Interviewer: Which surface does this 94-residue minibinder cover on its target, the PTS sugar transporter subunit IIB from Collinsella aerofaciens?

The target is: MAKKKVLFVCATGVATSTVVEEKVIEYCKERGIDADFDQRNVASIAQIGEDFDLIVSTCQVTSQVSTPIVNGLPILTGFGDAAVYAKIAEILTA

The starting binder is: SNNRLYTKRQRRIMLKLLKKILKALKKFRKRRSKKNRKRVLKKFDKLLKKMKKLGVAGSFAYNQAEMLREVVKKNKDVEIAVLAIVETILQPNQ

Co-folded model of the target and the binder:
């Protein structure tokens, strides 16, 4: 069973993506979802984005990649976050 | 195309209005009154109206601002999530 890899990005690679990453890690832990997590500046997507199974972003992604991208803003606000978590779980357990 | 997702003029104007939103959010966080919530909503409306005039309606930052306005209507603080808009506006081209 291949371990999935998640990339968290924001414009700086630190600020809002750290909060989103912490919340997603806790969600995965609670549900027994085993994944590798990494955090980078959004500009890194062009070079490494294809190496990941999922990208979670709080900023605009303009790079062309085939990797699925989900909007992390609902996780930050706690409003509409259930649908985002469901999509993440779907990708990570497929 | 250019070096940034938004022009220098667009960024300056939007950041000025985002600063006013952050100030209003501090008051709203300290005291969850209808008056303080209405003040935040009015400042989001001013930002969204200005962004329409600047020709960036429908942009990623515009959609972030619309989402956060709706979250404030639900009586929730969005200060950290406003930083995601700031990051988007300051984001260089990828």
């Amino acid at each position: 069973m291949a371990k999935k890899k998640v990339l968290f990005v924001c414009a700086t690679g630190v600020a809002t993506s750290t909060v989103v990453e912490e919340k997603v890690i806790e969600y995965c832990k609670e549900r027994g979802i085993d994944a590798d997590f990494d955090q980078r500046n959004v500009a890194s997507i062009a070079q490494i984005g294809e190496d990941f199974d999922l990208i979670v972003s709080t900023c605009q992604v303009t790079s062309q990649v085939s990797t699925p991208i989900v909007n992390g803003l609902p996780i930050l606000t706690g409003f509409g976050d259930a649908a985002v978590y469901a999509k993440i779980a779907e990708i990570l357990t497929a | 195309s250019n070096n940034r997702l938004y022009t220098k003029r667009q960024r300056r104007i939007m950041l000025k209005l985002l600063k006013k939103i952050l100030k209003a959010l501090k008051k709203f966080r300290k005291r969850r009154s209808k008056k303080n919530r209405k003040r935040v909503l009015k400042k989001f409306d001013k930002l969204l109206k200005k962004m329409k005039k600047l020709g960036v309606a429908g942009s990623f930052a515009y959609n972030q601002a619309e989402m956060l306005r709706e979250v404030v209507k639900k009586n929730k603080d969005v200060e950290i999530a406003v930083l995601a808009i700031v990051e988007t506006i300051l984001q260089p081209n990828q």

Designer: It covers the target loops around A11 and T58 to S63, and a largely hydrophobic patch at L73, P74, T77 and F79, mainly using its third and fourth helices and its tail. All structures and binding outcomes here come from computation, not measurement.

Interviewer: The starting binder is our parent sequence. What do Q64->L, L68->A and V71->F do together?

Designer: In helix 3, Q64 hydrogen-bonds to the target's T58 backbone, Q64 and L68 touch target L73, and V71 meets target T77 and F79. The variant ranks far worse, with no reliable placement. Lost contacts or added bulk could be responsible.

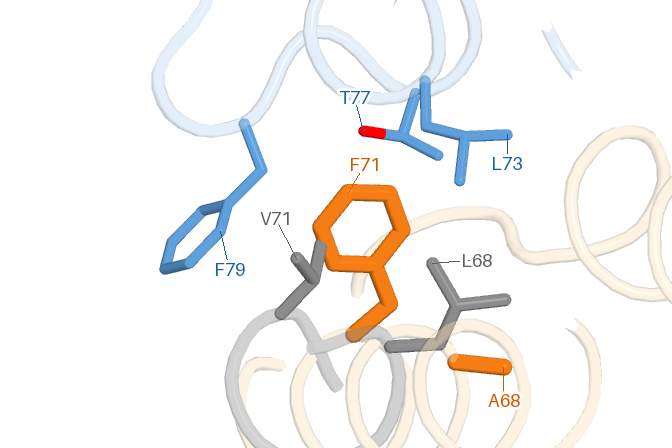
V71->F and L68->A near target L73, T77 and F79, with old side chains gray, new ones orange and target residues blue. Only one of the repeated predictions is pictured each time, with dashes for its possible hydrogen bonds; a bond that most other predictions lack is treated as absent in the text.

Interviewer: What about F60->W, Q64->N and I80->L?

Designer: F60 rests on target C59 and Q60, Q64 contacts target T58 and L73, and I80 grazes target T16 and L76. The modelled interface improves, making this the parent sequence. W60 additionally reaches target T58 and L73, N64 hydrogen-bonds to target N71, and L80 sits against target T16 and L76. Fuller packing probably helps, though no single substitution can take the credit.

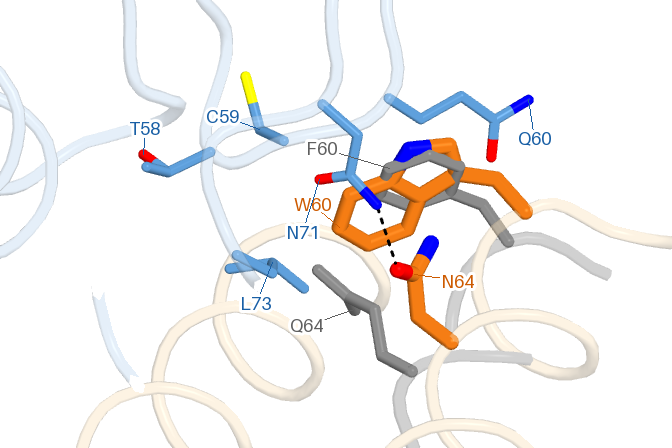
F60->W and Q64->N with target T58, C59, Q60, N71 and L73.

Interviewer: And W60->N, M67->Y and A81->L?

Designer: W60 spans target T58 to Q60 and L73, while M67 and A81 skim the patch around target L73. Predicted affinity is much lower, and the pose is uncertain. Removing the ring or crowding the patch might explain it.

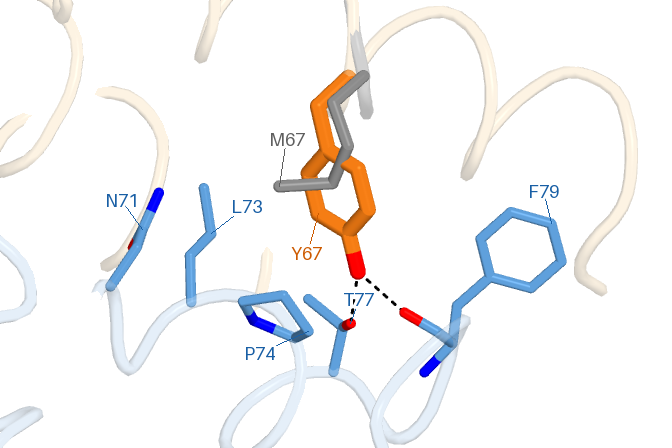
M67->Y beside target L73, P74, T77 and F79.

Interviewer: How do W60->E, N64->D and L80->I fare?

Designer: W60 covers that same loop, N64 bonds to target N71, and L80 touches target T16 and L76. The variant underperforms badly in silico, without a dependable pose. Burying two carboxylates may be costly.

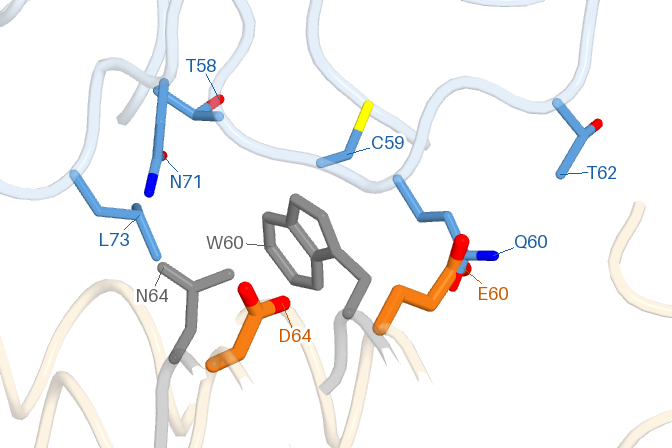
W60->E and N64->D overlaid on the earlier pose, near target C59, Q60, N71 and L73.

Interviewer: What does A81->R do alone?

Designer: A81, in helix 4, lightly touches target L73, L76 and T77. The substitution is predicted to weaken binding greatly. No clear pose emerges, but a long, charged side chain probably fits poorly against this hydrophobic patch.

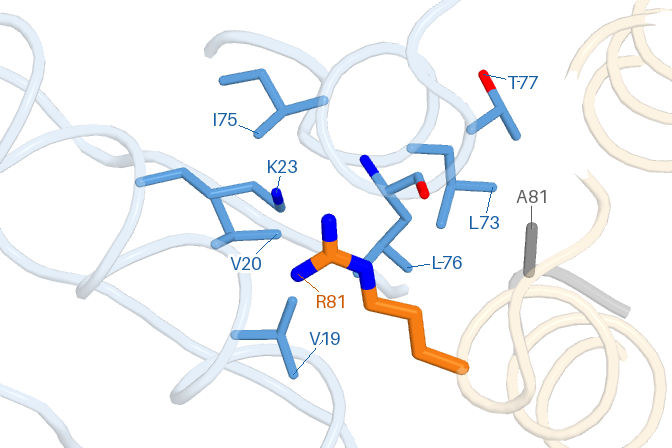
A81->R overlaid on the earlier pose, near target L73, L76 and T77.

Interviewer: And L5->Y?

Designer: L5, in a loop, leans on target Q60. Predicted affinity is about the same, so leucine stays. Tyrosine only brushes target T62, and binder A84 gains contact with target T16 and T58. The ring seems to add little.

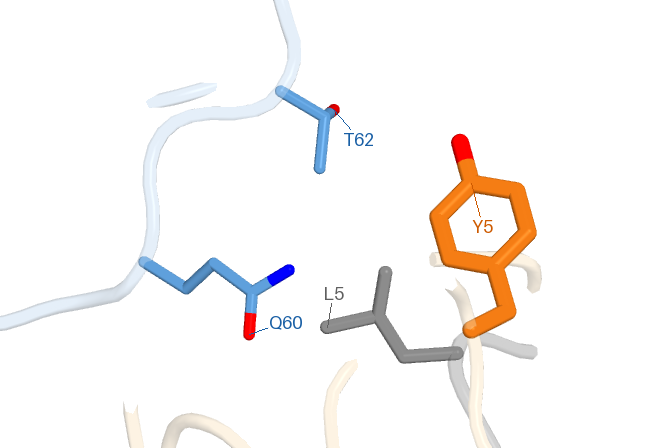
L5->Y with target Q60 and T62.

Interviewer: What happens with L80->M?

Designer: L80, in helix 4, lies against target T16 and L76. The variant ranks level with the parent sequence and is not kept. Methionine also reaches target A15 and V19, so extra contacts alone need not bring a gain.

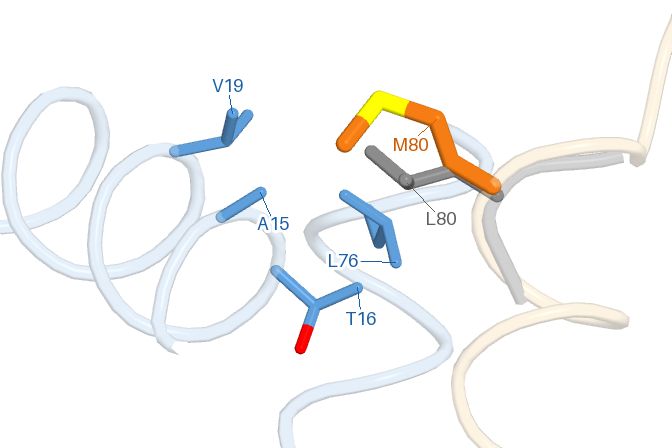
L80->M with target A15, T16, V19 and L76.

Interviewer: What about W60->E by itself?

Designer: W60 lies across target T58, C59, Q60 and L73. The modelled interface deteriorates sharply, leaving no trustworthy pose. Glutamate presumably cannot replace the broad aromatic face, and its charge is expensive to take out of water.

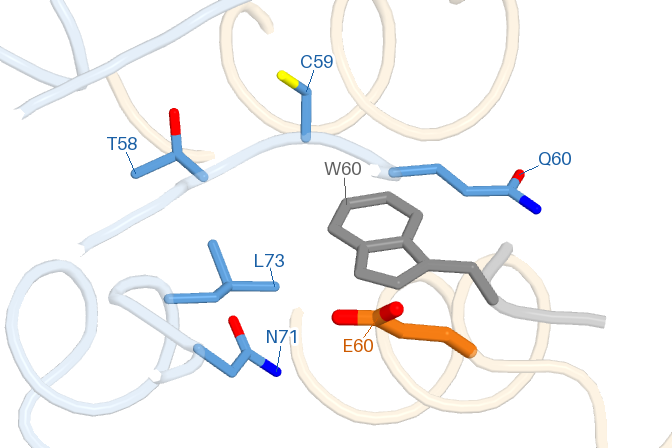
W60->E with target T58, C59, Q60 and L73.

Interviewer: And Q94->D, at the binder's tip?

Designer: Q94 touches target V42 and hydrogen-bonds to the target backbone at Q60, T62 and S63, plus the T62 side chain. The variant ranks worse. Only the side-chain bond to T62 survives, probably because aspartate is shorter and lacks the amide's hydrogen-bond donor.

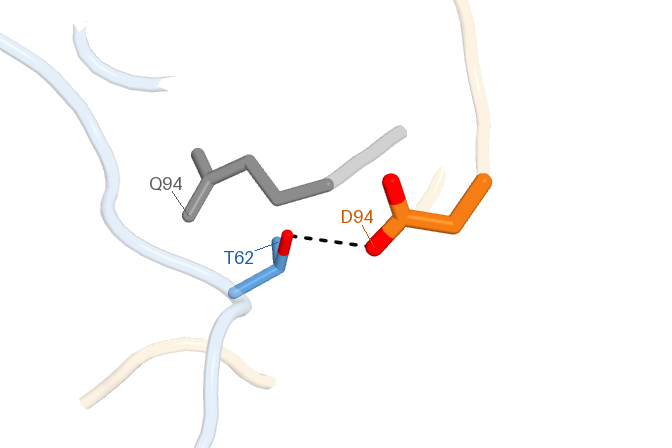
Q94->D near target T62, with the old binder overlaid on the new pose.

Interviewer: How does L5->M compare?

Designer: L5 contacts target Q60. The modelled interface is about as good as before, and leucine remains. Methionine touches target Q60 and T62, and the position appears tolerant.

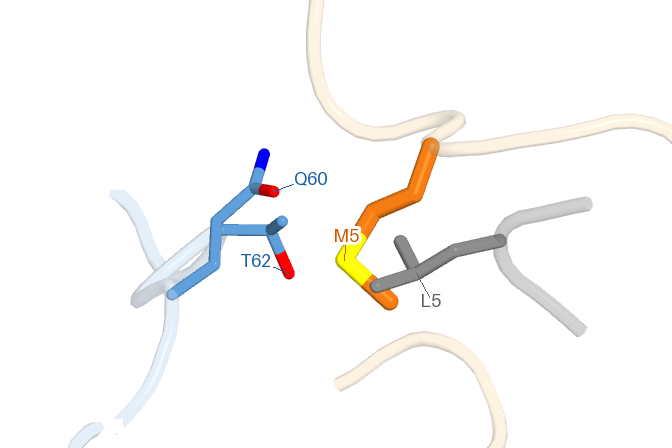
L5->M with target Q60 and T62.

Interviewer: What about Q94->L?

Designer: Q94 holds its hydrogen-bond network with target Q60, T62 and S63. Predicted affinity is far lower, with no reliable pose. Leucine's side chain can make none of those bonds, which suggests that polarity matters here.

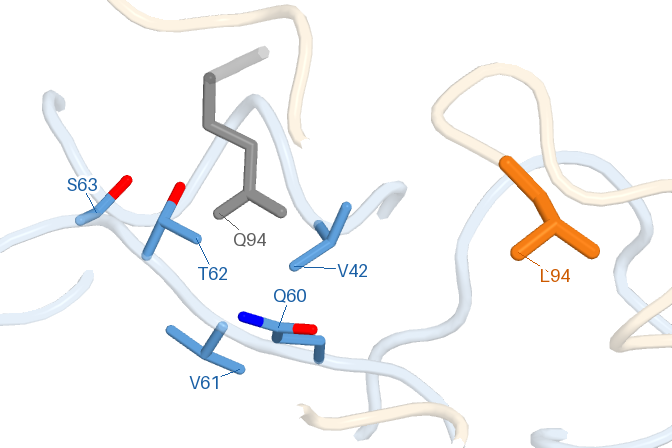
Q94->L overlaid on the earlier pose, near target V42 and Q60 to S63.

Interviewer: And T88->D?

Designer: T88, in helix 4, touches target Q60 and bonds to its backbone. This variant outperforms the parent sequence in silico and replaces it. D88 keeps the bond and meets target C59, while contact with target T16 shifts from binder L80 to A84. A carboxylate may be a better partner for a backbone NH.

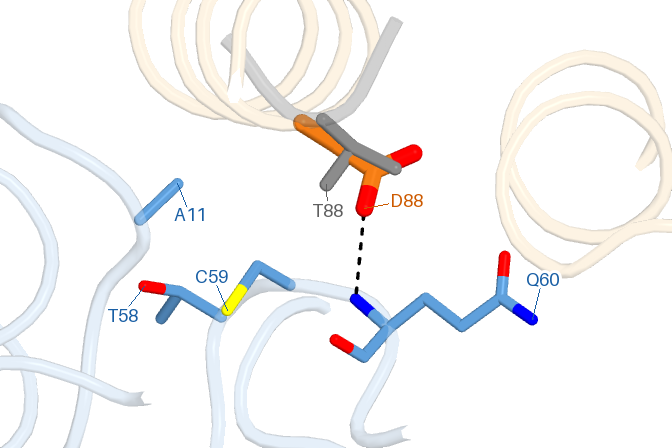
T88->D with target A11, T58, C59 and Q60.

Interviewer: What does N64->H do?

Designer: N64 hydrogen-bonds to target N71 and rests on target L73. The substitution is predicted to weaken binding. Histidine keeps both interactions, so the contacts do not explain the drop.

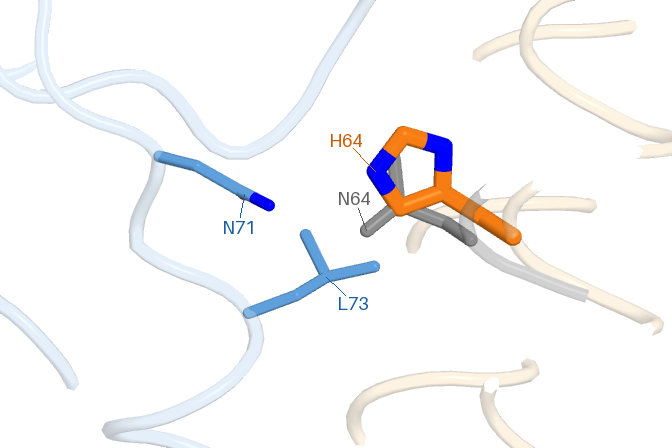
N64->H with target N71 and L73.

Interviewer: How about K76->Q, A84->R and Q91->M?

Designer: K76 grazes target T77 and G78, A84 sits on target T16, and Q91 touches target A11 and bonds to the target's Q60 backbone. The variant ranks far worse and cannot be placed with confidence. Arginine may crowd the interface, and methionine lacks glutamine's amide, but their effects are not separated.

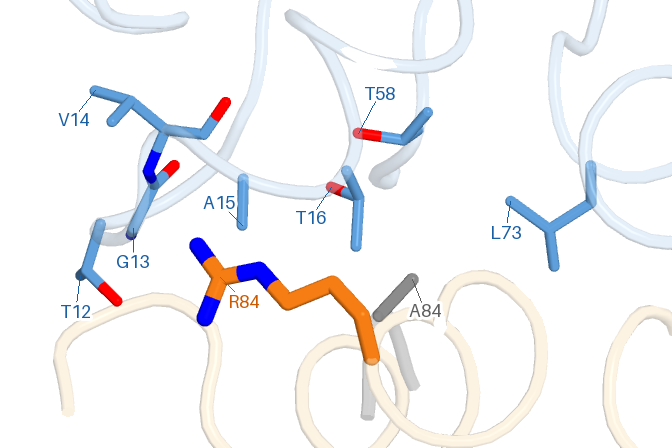
A84->R overlaid on the earlier pose, near target T16, T58 and L73.

Interviewer: And V71->A?

Designer: V71 contacts target T77 and F79. Predicted affinity is much higher, and this becomes the parent sequence. A71 still touches target F79, now joined by binder M67 and E70, while binder K76 reaches target G78. The smaller side chain likely lets helix 3 settle closer, bringing its neighbours into contact.

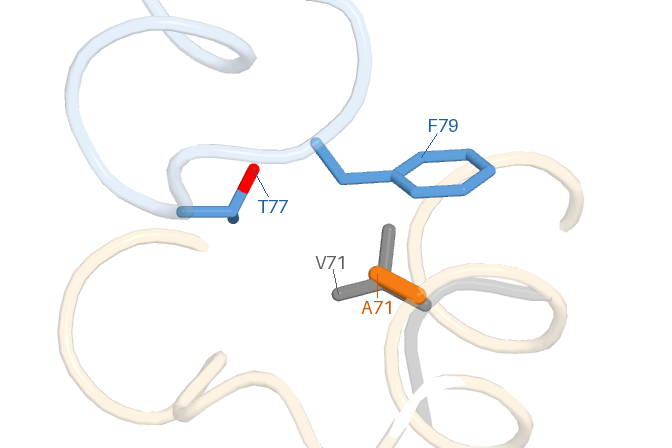
V71->A with target T77 and F79.

Interviewer: What comes of W60->F, A84->S and Q91->L?

Designer: W60 covers target T58 to Q60 and L73, A84 meets target T16 and L73, and Q91 contacts target A11 and Q60. The modelled interface deteriorates greatly. F60 keeps the same partners, but S84 makes only faint contact and L91 loses the bond to target Q60. Those losses are plausible causes, though the smaller ring may also contribute.

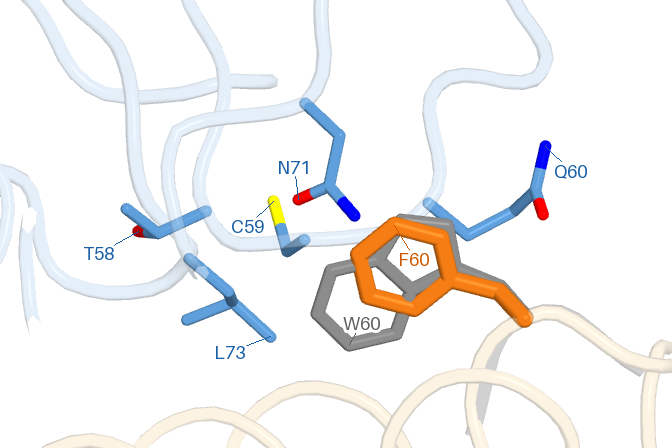
W60->F with target T58, C59, Q60 and L73.

Interviewer: What about I85->L?

Designer: I85, in helix 4, just reaches target L73. The ranking is essentially unchanged, so isoleucine stays. Leucine's contact is equally faint, suggesting a peripheral position, although binder A81 loses its packing against target L73.

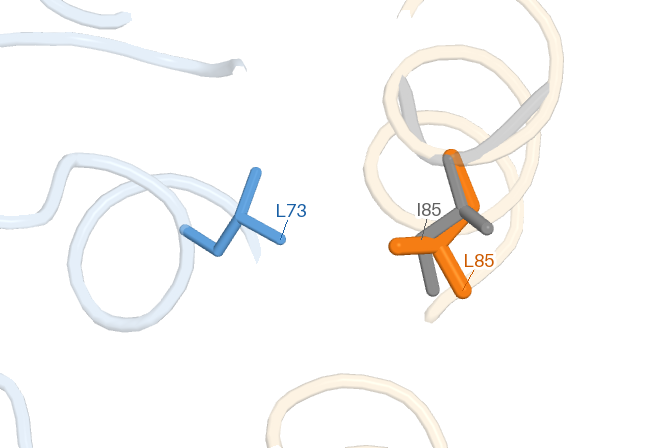
I85->L beside target L73.

Interviewer: And L5->Q, E70->I and A71->F?

Designer: L5 touches target Q60, while E70 and A71 lie against target F79. The variant underperforms heavily in silico. Q5 and I70 make no lasting contact. F71 meets target T77 and F79, but binder M67 loses target L73 and F79. The ring may prop the helix away, though its effect is not isolated.

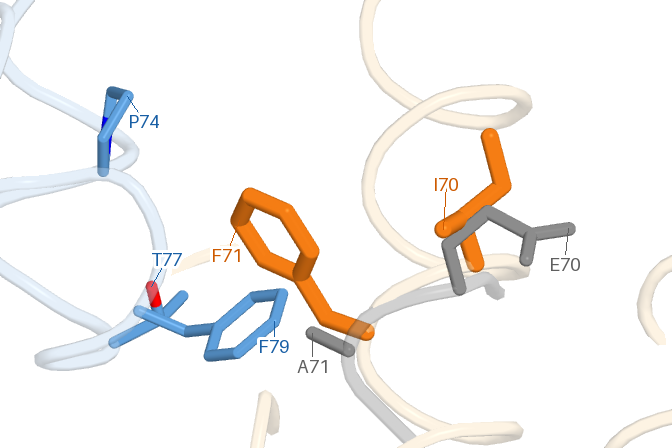
A71->F and E70->I with target P74, T77 and F79.

Interviewer: What does A71->L do?

Designer: A71 rests on target F79. Leucine is predicted to weaken binding severely. It touches target T77 and F79, but binder M67 loses target L73, P74 and F79. This single substitution supports the idea that bulk here pushes neighbours off the target.

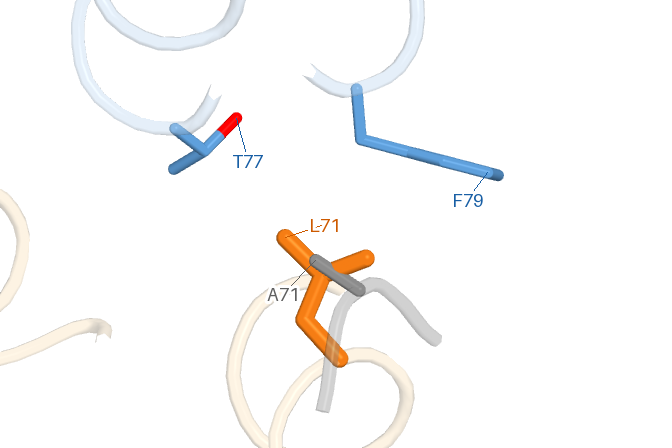
A71->L with target T77 and F79.

Interviewer: Which design ranks best overall?

Designer: The one carrying F60->W, Q64->N, V71->A, I80->L and T88->D, which ranks far better than the start and has a confidently predicted interface.

Its sequence is: SNNRLYTKRQRRIMLKLLKKILKALKKFRKRRSKKNRKRVLKKFDKLLKKMKKLGVAGSWAYNNAEMLREAVKKNKDVELAVLAIVEDILQPNQ

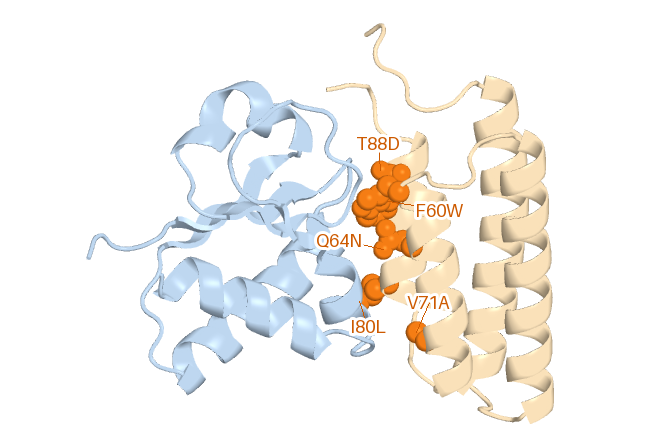
The final complex, with the target pale blue, the binder pale orange and side chains that differ from the start as orange spheres.

Interviewer: What does this target want from a binder?

Designer: The predictions favor a broad aromatic at binder position 60, covering target T58 to Q60 and L73. They favor hydrogen-bonding partners for the target's Q60 to S63 backbone, namely D88, Q94 and, less certainly, Q91. Facing target N71, asparagine at binder position 64 is preferred to histidine.

They also favor leaving room: alanine at binder position 71 appears to let M67 and E70 reach target F79. Small residues seem to suit binder positions 81 and 84, although 84 changes only in combinations. Position 80 accepts leucine or methionine, and 5 and 85 tolerate the hydrophobic swaps tried. The changes to avoid are an acid at 60, bulk at 71, arginine at 81, and a shorter acidic or a nonpolar side chain at 94.